# Reading a nanobody interface against bacterial acylphosphatase

The starting design was a 117-residue nanobody that sat across the β-sheet of a bacterial acylphosphatase, with its CDR3 loop running along one strand. Nothing was measured in a lab: every structure and every effect here was a computational prediction.

Target: MKHLAIQVTGKVQGVFYRASTVEKARALGLKGFVQNEPDGSVYIEAEGDDSALQSLLDWCRQGPPHARVSDVTSTEGPLQNFPDFKQRR

Starting nanobody: QLQLVESGGGLVQAGGSLRLSCTASGSTFAMGWFRQGPGKEREFVAVIFVNNGKTYYVDSVKGRFTISRDNAKNTLYLQMNSLKSEDTAVYYCAASKKTGGQGYAYWGKGTRVTVSS

A model of the two together, with the target as the first chain:
Amino acid sequence: MKHLAIQVTGKVQGVFYRASTVEKARALGLKGFVQNEPDGSVYIEAEGDDSALQSLLDWCRQGPPHARVSDVTSTEGPLQNFPDFKQRR
Amino acid sequence: QLQLVESGGGLVQAGGSLRLSCTASGSTFAMGWFRQGPGKEREFVAVIFVNNGKTYYVDSVKGRFTISRDNAKNTLYLQMNSLKSEDTAVYYCAASKKTGGQGYAYWGKGTRVTVSS
Repeated sequence: MKHLAIQVTGKVQGVFYRASTVEKARALGLKGFVQNEPDGSVYIEAEGDDSALQSLLDWCRQGPPHARVSDVTSTEGPLQNFPDFKQRR
Repeated sequence: QLQLVESGGGLVQAGGSLRLSCTASGSTFAMGWFRQGPGKEREFVAVIFVNNGKTYYVDSVKGRFTISRDNAKNTLYLQMNSLKSEDTAVYYCAASKKTGGQGYAYWGKGTRVTVSS
């Protein structure tokens, strides 16, 4: 059970990235959230099994069809025990 | 190559305060503090995410320690209040890559904090 903070850069806002992330994370059994950042990036926090988190990271490098992902960067953080996976702002 | 230089460690009496600083030579996604006490494994203390300013702390320091960052100076701070003897440790600044990485790729040499009763 781990917690990751994930930054996704590129053409990633306005391309349904957040909605697609929610769908993918829920399918993987992950809890957390996804949001847009003012700098044009997408920020994700996700908690779950190592294999599910790695699958999410692999997916993030591709994203939904209209996304153009430049980079995916992640760092561990402490467990927050999120109850679900939601889109935020 | 990102370099991290810590400062601000020292000897302080229990109940006192210290502020640690860490200057980074470049950009990062996350910066944090870790500590290693005598005979213990290195442990997470606090993190700040540069893109949104979000912070997290280990439970034992919540309400006593505050992590912050001065974007203009590219400097990370740890304000440590109400210090206890169990806070005695070498404190390390750590940073992730700005892009293309997982975890904390860069580490400072550490600054020693000793809390005496």

Numbering is sequential along each chain rather than by an antibody scheme, and all mutations are the binder's. Binder F29 lay on a patch formed by target A5, Q7, Y43 and T73–T75. Nearby, binder F49 met target A5, while binder Y56 hydrogen-bonded to target E45. The binder's G100, G101 and G103 made backbone hydrogen bonds to the target's D71–E76 strand.

## 1. F29Y/S96T

In silico, the affinity of F29Y/S96T fell far below that of the starting design. Binder F29 had rested on the sheet and S96 had only grazed target T75. The candidate had no reliable pose, although a tyrosine hydroxyl might have lacked room or a partner in that patch.

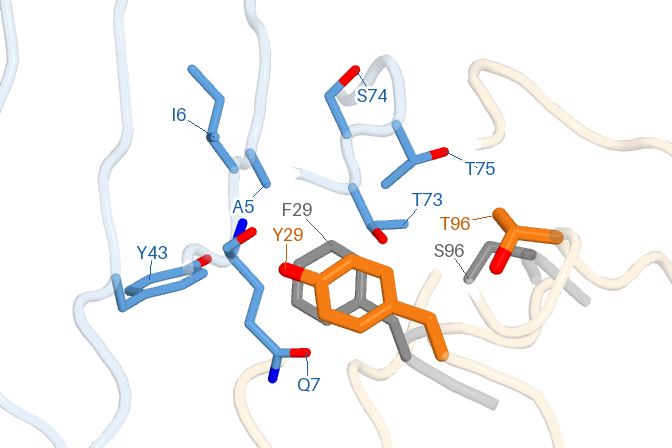
F29Y/S96T near target A5, Y43 and T75, with old side chains gray, new ones orange and target residues blue. Throughout, dashed lines are the polar contacts of just the one model drawn; the text goes by what most predictions agree on, which may be fewer bonds.

## 2. F29H/Y104Q

For F29H/Y104Q, the predicted effect on binding was strongly unfavorable. Both original rings had leaned on target T75, and their replacements left the placement uncertain. Two more polar side chains plausibly gave up too much nonpolar packing.

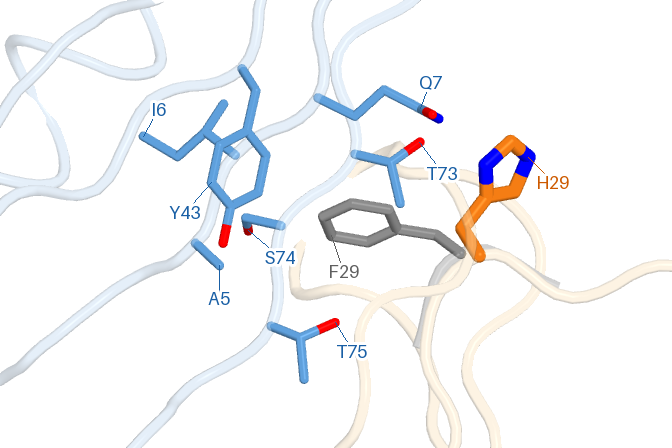
F29H overlaid on the earlier pose, near target A5, Q7 and Y43.

## 3. G100S/G103K

Consider G100S/G103K, which greatly worsened modelled binding. Binder G100 had hydrogen-bonded to target D71 and T73, and binder G103 to the backbone of target S74. No dependable complex emerged, perhaps because the loop needed glycine's small size and backbone freedom to approach the strand.

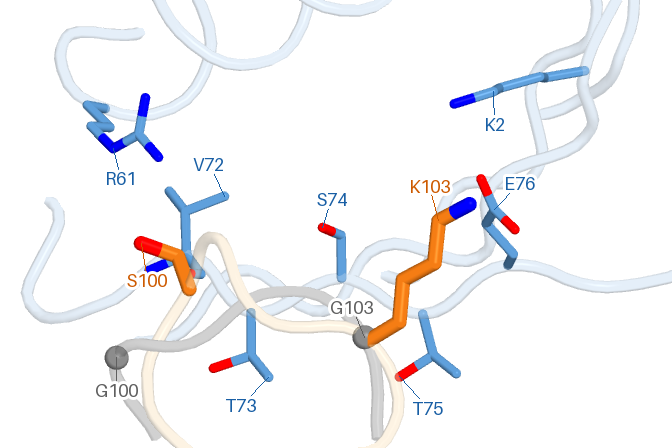
G100S/G103K overlaid on the earlier pose, beside target V72–E76.

## 4. F29Y/G101S

Benchmarked against the current lead, still the starting design, F29Y/G101S ranked far lower for predicted binding. It altered both the ring on the sheet and a glycine paired with target S74. Without a trustworthy pose, neither mutation could be singled out.

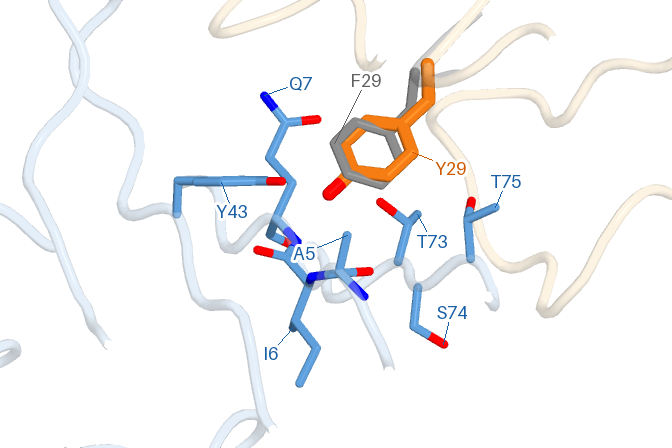
F29Y among target A5, Q7, Y43 and T73.

## 5. F29Y/T99N

With F29Y/T99N included, the binder was expected to underperform the current lead badly. Binder T99 had touched target D71, but the new contacts could not be assigned. The repeated losses with different partner mutations cast suspicion on F29Y.

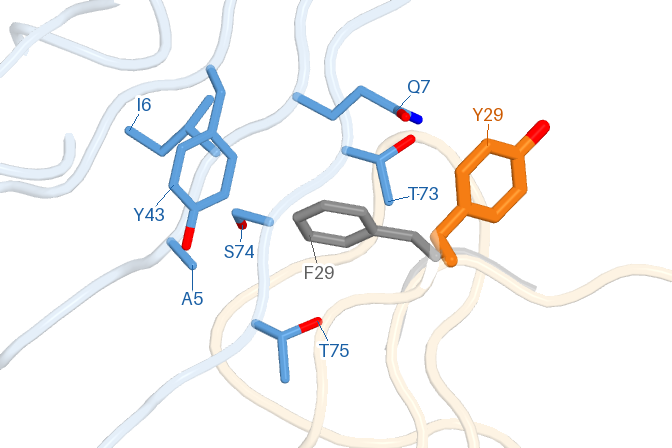
F29Y superimposed on the earlier pose, near target A5, Y43 and T75.

## 6. K54R/K98T

The computed affinity of K54R/K98T improved, making it the current lead. Like the lysine, binder R54 lay against target F33 and Y43, close to the positive R88, but it added a salt bridge to target E45. Arginine's longer reach probably suited this mix of aromatic and acidic neighbors.

Binder T98 lost the lysine's backbone hydrogen bond to target Q7 and only brushed D71. Elsewhere, binder G101 gained backbone pairing with target V72, so the salt bridge was only one possible reason for the gain.

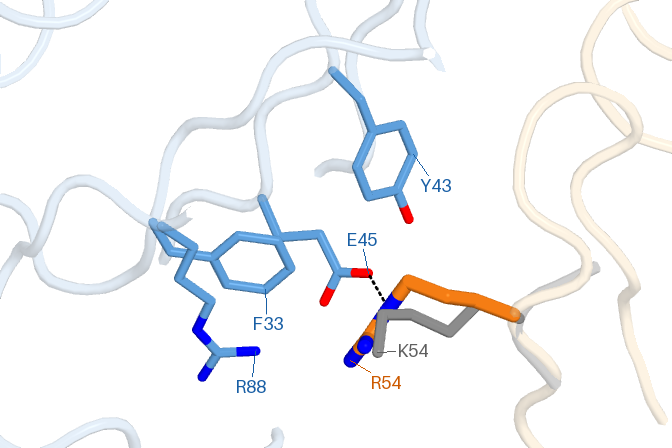
K54R with target F33, Y43, E45 and R88.

## 7. F49Y/S96V

For F49Y/S96V, the predicted effect was favorable, and both mutations were carried forward. Binder Y49 preserved the ring's contacts with target A5 and Y43. Binder V96 settled against target T75, which serine had scarcely reached, plausibly giving the threonine methyl group a nonpolar partner. Binder T98 also gained a backbone hydrogen bond to target T73.

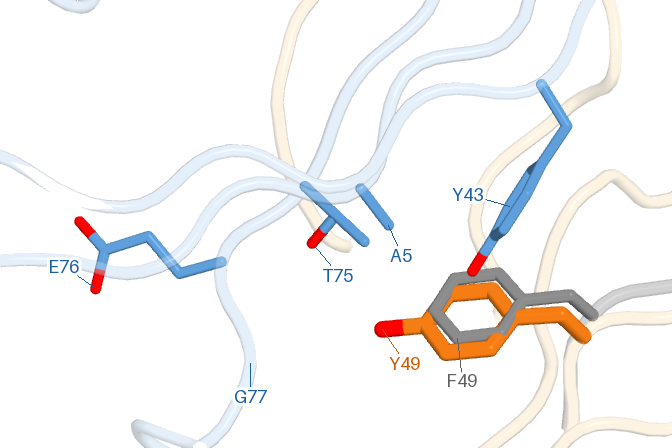
F49Y near target A5, Y43 and T75.

## 8. F29L/T98L

Take F29L/T98L, which sharply weakened predicted binding. Binder F29 had covered target A5–Q7, Y43 and T73, and binder T98 had bonded to that same threonine. The candidate could not be placed reliably. Leucine is hydrophobic too, so the flat shape of phenylalanine may have mattered, though T98L could also have hurt.

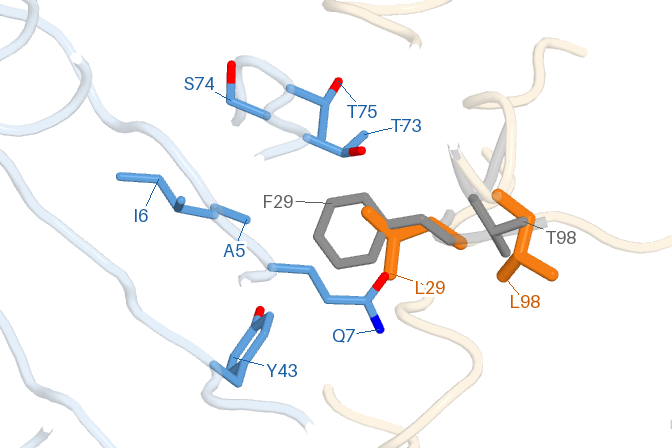
F29L/T98L near target A5, Q7, Y43 and T73.

## 9. R54Q/G101Q

Compared with the current lead, R54Q/G101Q ranked lower for modelled binding. Neutral binder Q54 lost the salt bridge to target E45 and most of the aromatic packing. Binder Q101 kept its backbone pairing with target S74, which pointed toward position 54, although binder G100 also lost its bond to target D71.

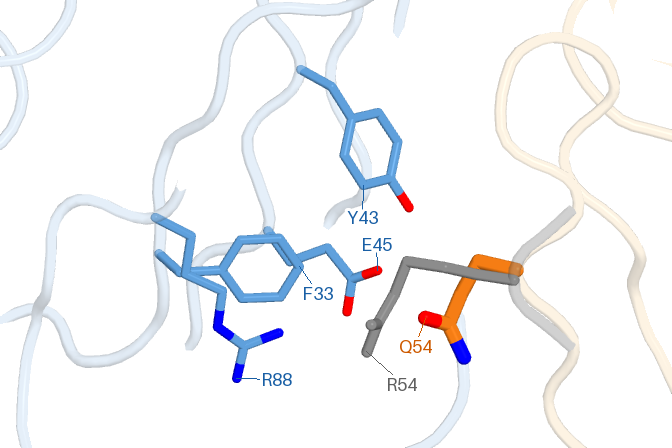
R54Q with target F33, Y43, E45 and R88.

## 10. N51S/G103S

Carrying N51S/G103S, the binder was predicted to trail the current lead. Binder N51 had hydrogen-bonded to target Q7 and D39, whereas the shorter serine rested against target E37. Binder S103 lost the backbone pairing with target S74. Either loss could have contributed.

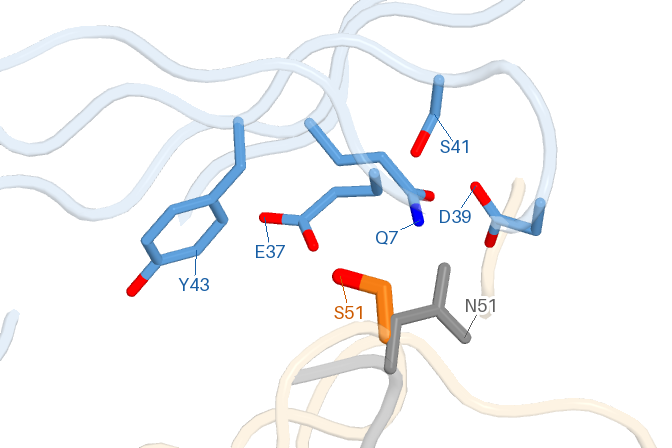
N51S near target Q7, E37 and D39.

## 11. F29Y/Q102G

In silico, F29Y/Q102G declined steeply in affinity relative to the current lead. Binder Q102 had made only glancing contact with target L57 and S74. With no credible pose to inspect, the change to the well-packed binder F29 remained the likelier cause.

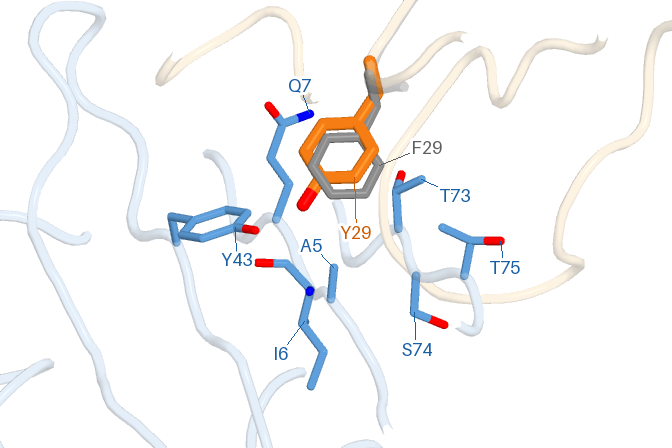
F29Y overlaid on the earlier pose, among target A5, I6, Q7 and Y43.

## 12. A30S/G103E

For A30S/G103E, the computed effect on binding was highly unfavorable. Binder A30 had hardly touched target T75, while binder G103 had paired with target S74. The new arrangement was uncertain, but a large charged side chain may have disrupted that pairing.

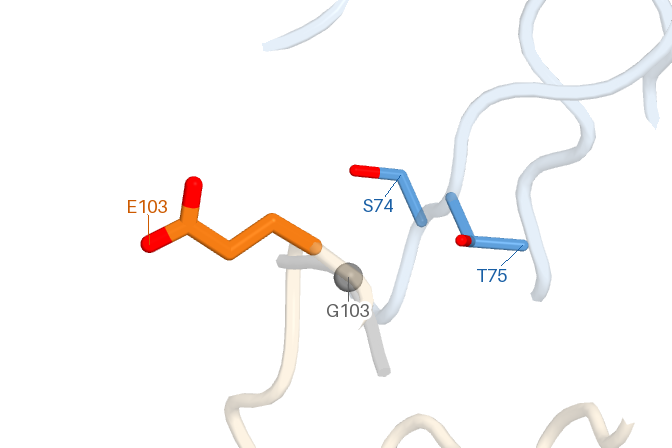
G103E beside target S74 and T75.

## 13. Y49S/N52K

Consider Y49S/N52K, which made predicted binding much worse. It removed the ring lying on target A5 and Y43, along with the asparagine bonded to target E37. Lysine might have seemed a good match for that glutamate, yet no convincing complex formed, so any attraction apparently failed to cover the losses.

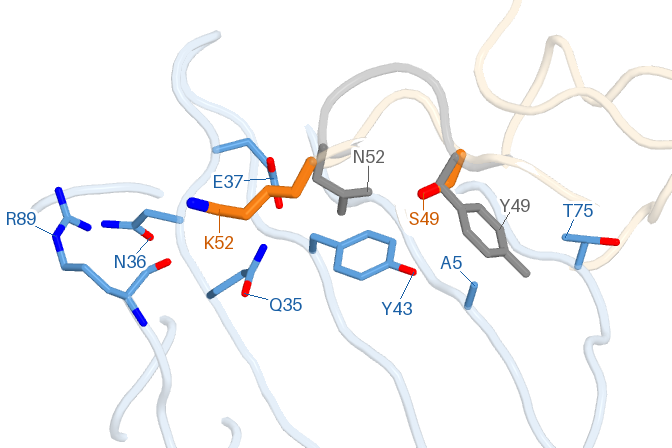
Y49S/N52K superimposed on the earlier pose, near target A5, E37 and Y43.

## 14. N51G/Q102Y

Benchmarked against the current lead, N51G/Q102Y ranked higher for predicted binding and replaced it. Where glutamine had made little contact, binder Y102 lay along target S74 and T75 and hydrogen-bonded to E76. Tyrosine can cover a strand with its ring while offering a hydroxyl to a polar partner.

Binder G51 gave up the bonds to target Q7 and D39, while binder G101 regained its pairing with target V72. The contacts suggested the tyrosine drove the gain, but it was never added alone.

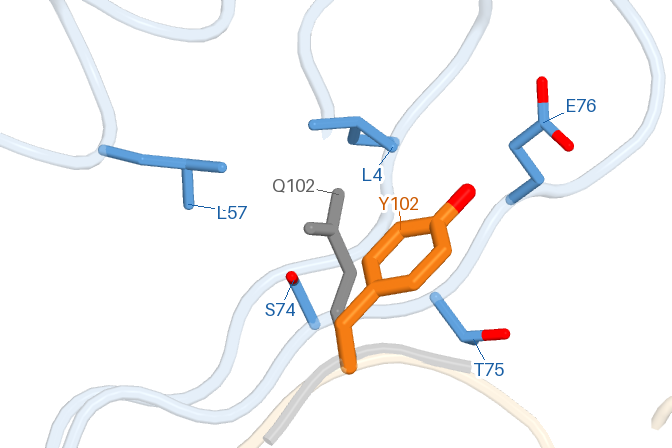
Q102Y beside target S74, T75 and E76.

## 15. F29Y/Y49F

With F29Y/Y49F in place, the binder was expected to fall far short of the current lead. Both rings had contacted target A5 and Y43, and the new pose was unreliable. Since earlier leads had tolerated binder F49, F29Y was again the main suspect.

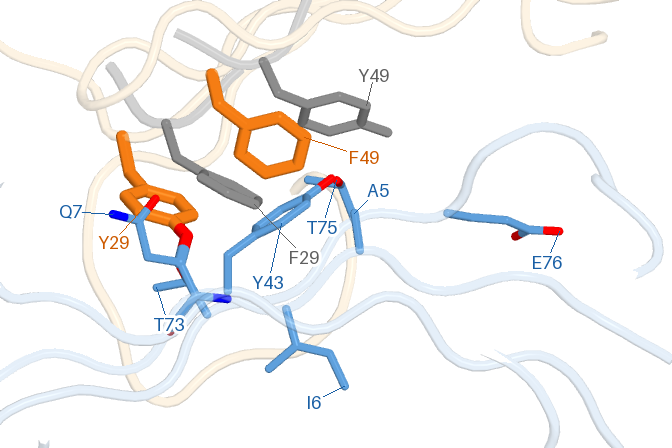
F29Y/Y49F near target A5, Q7 and Y43.

## 16. Y102G/G103S

The modelled affinity of Y102G/G103S dropped far below the current lead's. Binder G102 made a backbone hydrogen bond to target T75 in place of the tyrosine's contacts, and binder S103 no longer paired with target S74. Binder N52 and G100 also lost bonds to target E37 and T73, respectively, suggesting a wider disturbance.

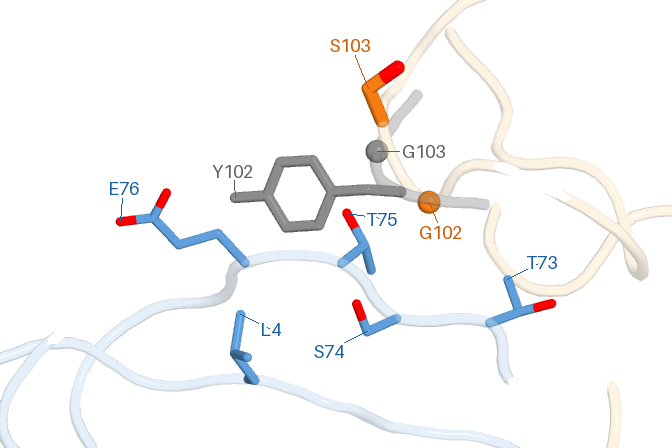
Y102G/G103S along target T73–E76.

## The best design and what the target wanted

Candidate 14 was best overall, with predicted binding far better than the start's and a confidently modelled interface. It carried F49Y/N51G/K54R/S96V/K98T/Q102Y.

Final nanobody: QLQLVESGGGLVQAGGSLRLSCTASGSTFAMGWFRQGPGKEREFVAVIYVGNGRTYYVDSVKGRFTISRDNAKNTLYLQMNSLKSEDTAVYYCAAVKTTGGYGYAYWGKGTRVTVSS

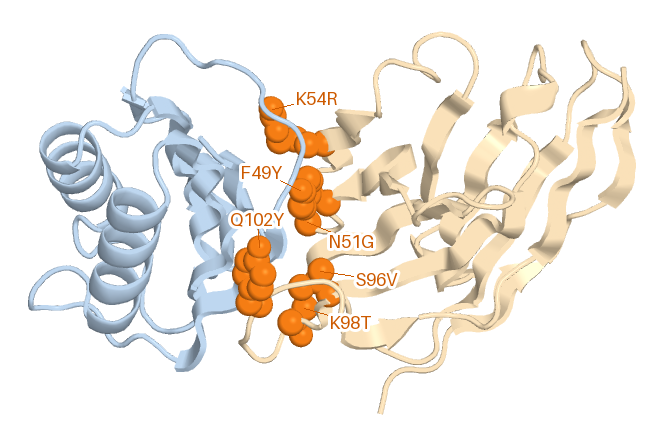
The final complex, with the target pale blue, the binder pale orange and side chains differing from the start as orange spheres.

Mutations came in pairs, so preferences at single positions remained inferences. On the sheet, the predictions favored binder F29 and an aromatic at 49 over target A5 and Y43. Beside these, they favored binder R54 and Y56 engaging target E45, and binder N52 bonding to target E37. Along the strand, they favored binder V96, Y102 and Y104 around target T75, with the glycine-rich loop supplying backbone hydrogen bonds.

The predictions argued against replacing binder F29, even with tyrosine, or adding a side chain at 103. They also disfavored candidates that removed the binder's charge at 54 or its rings at 49 and 102.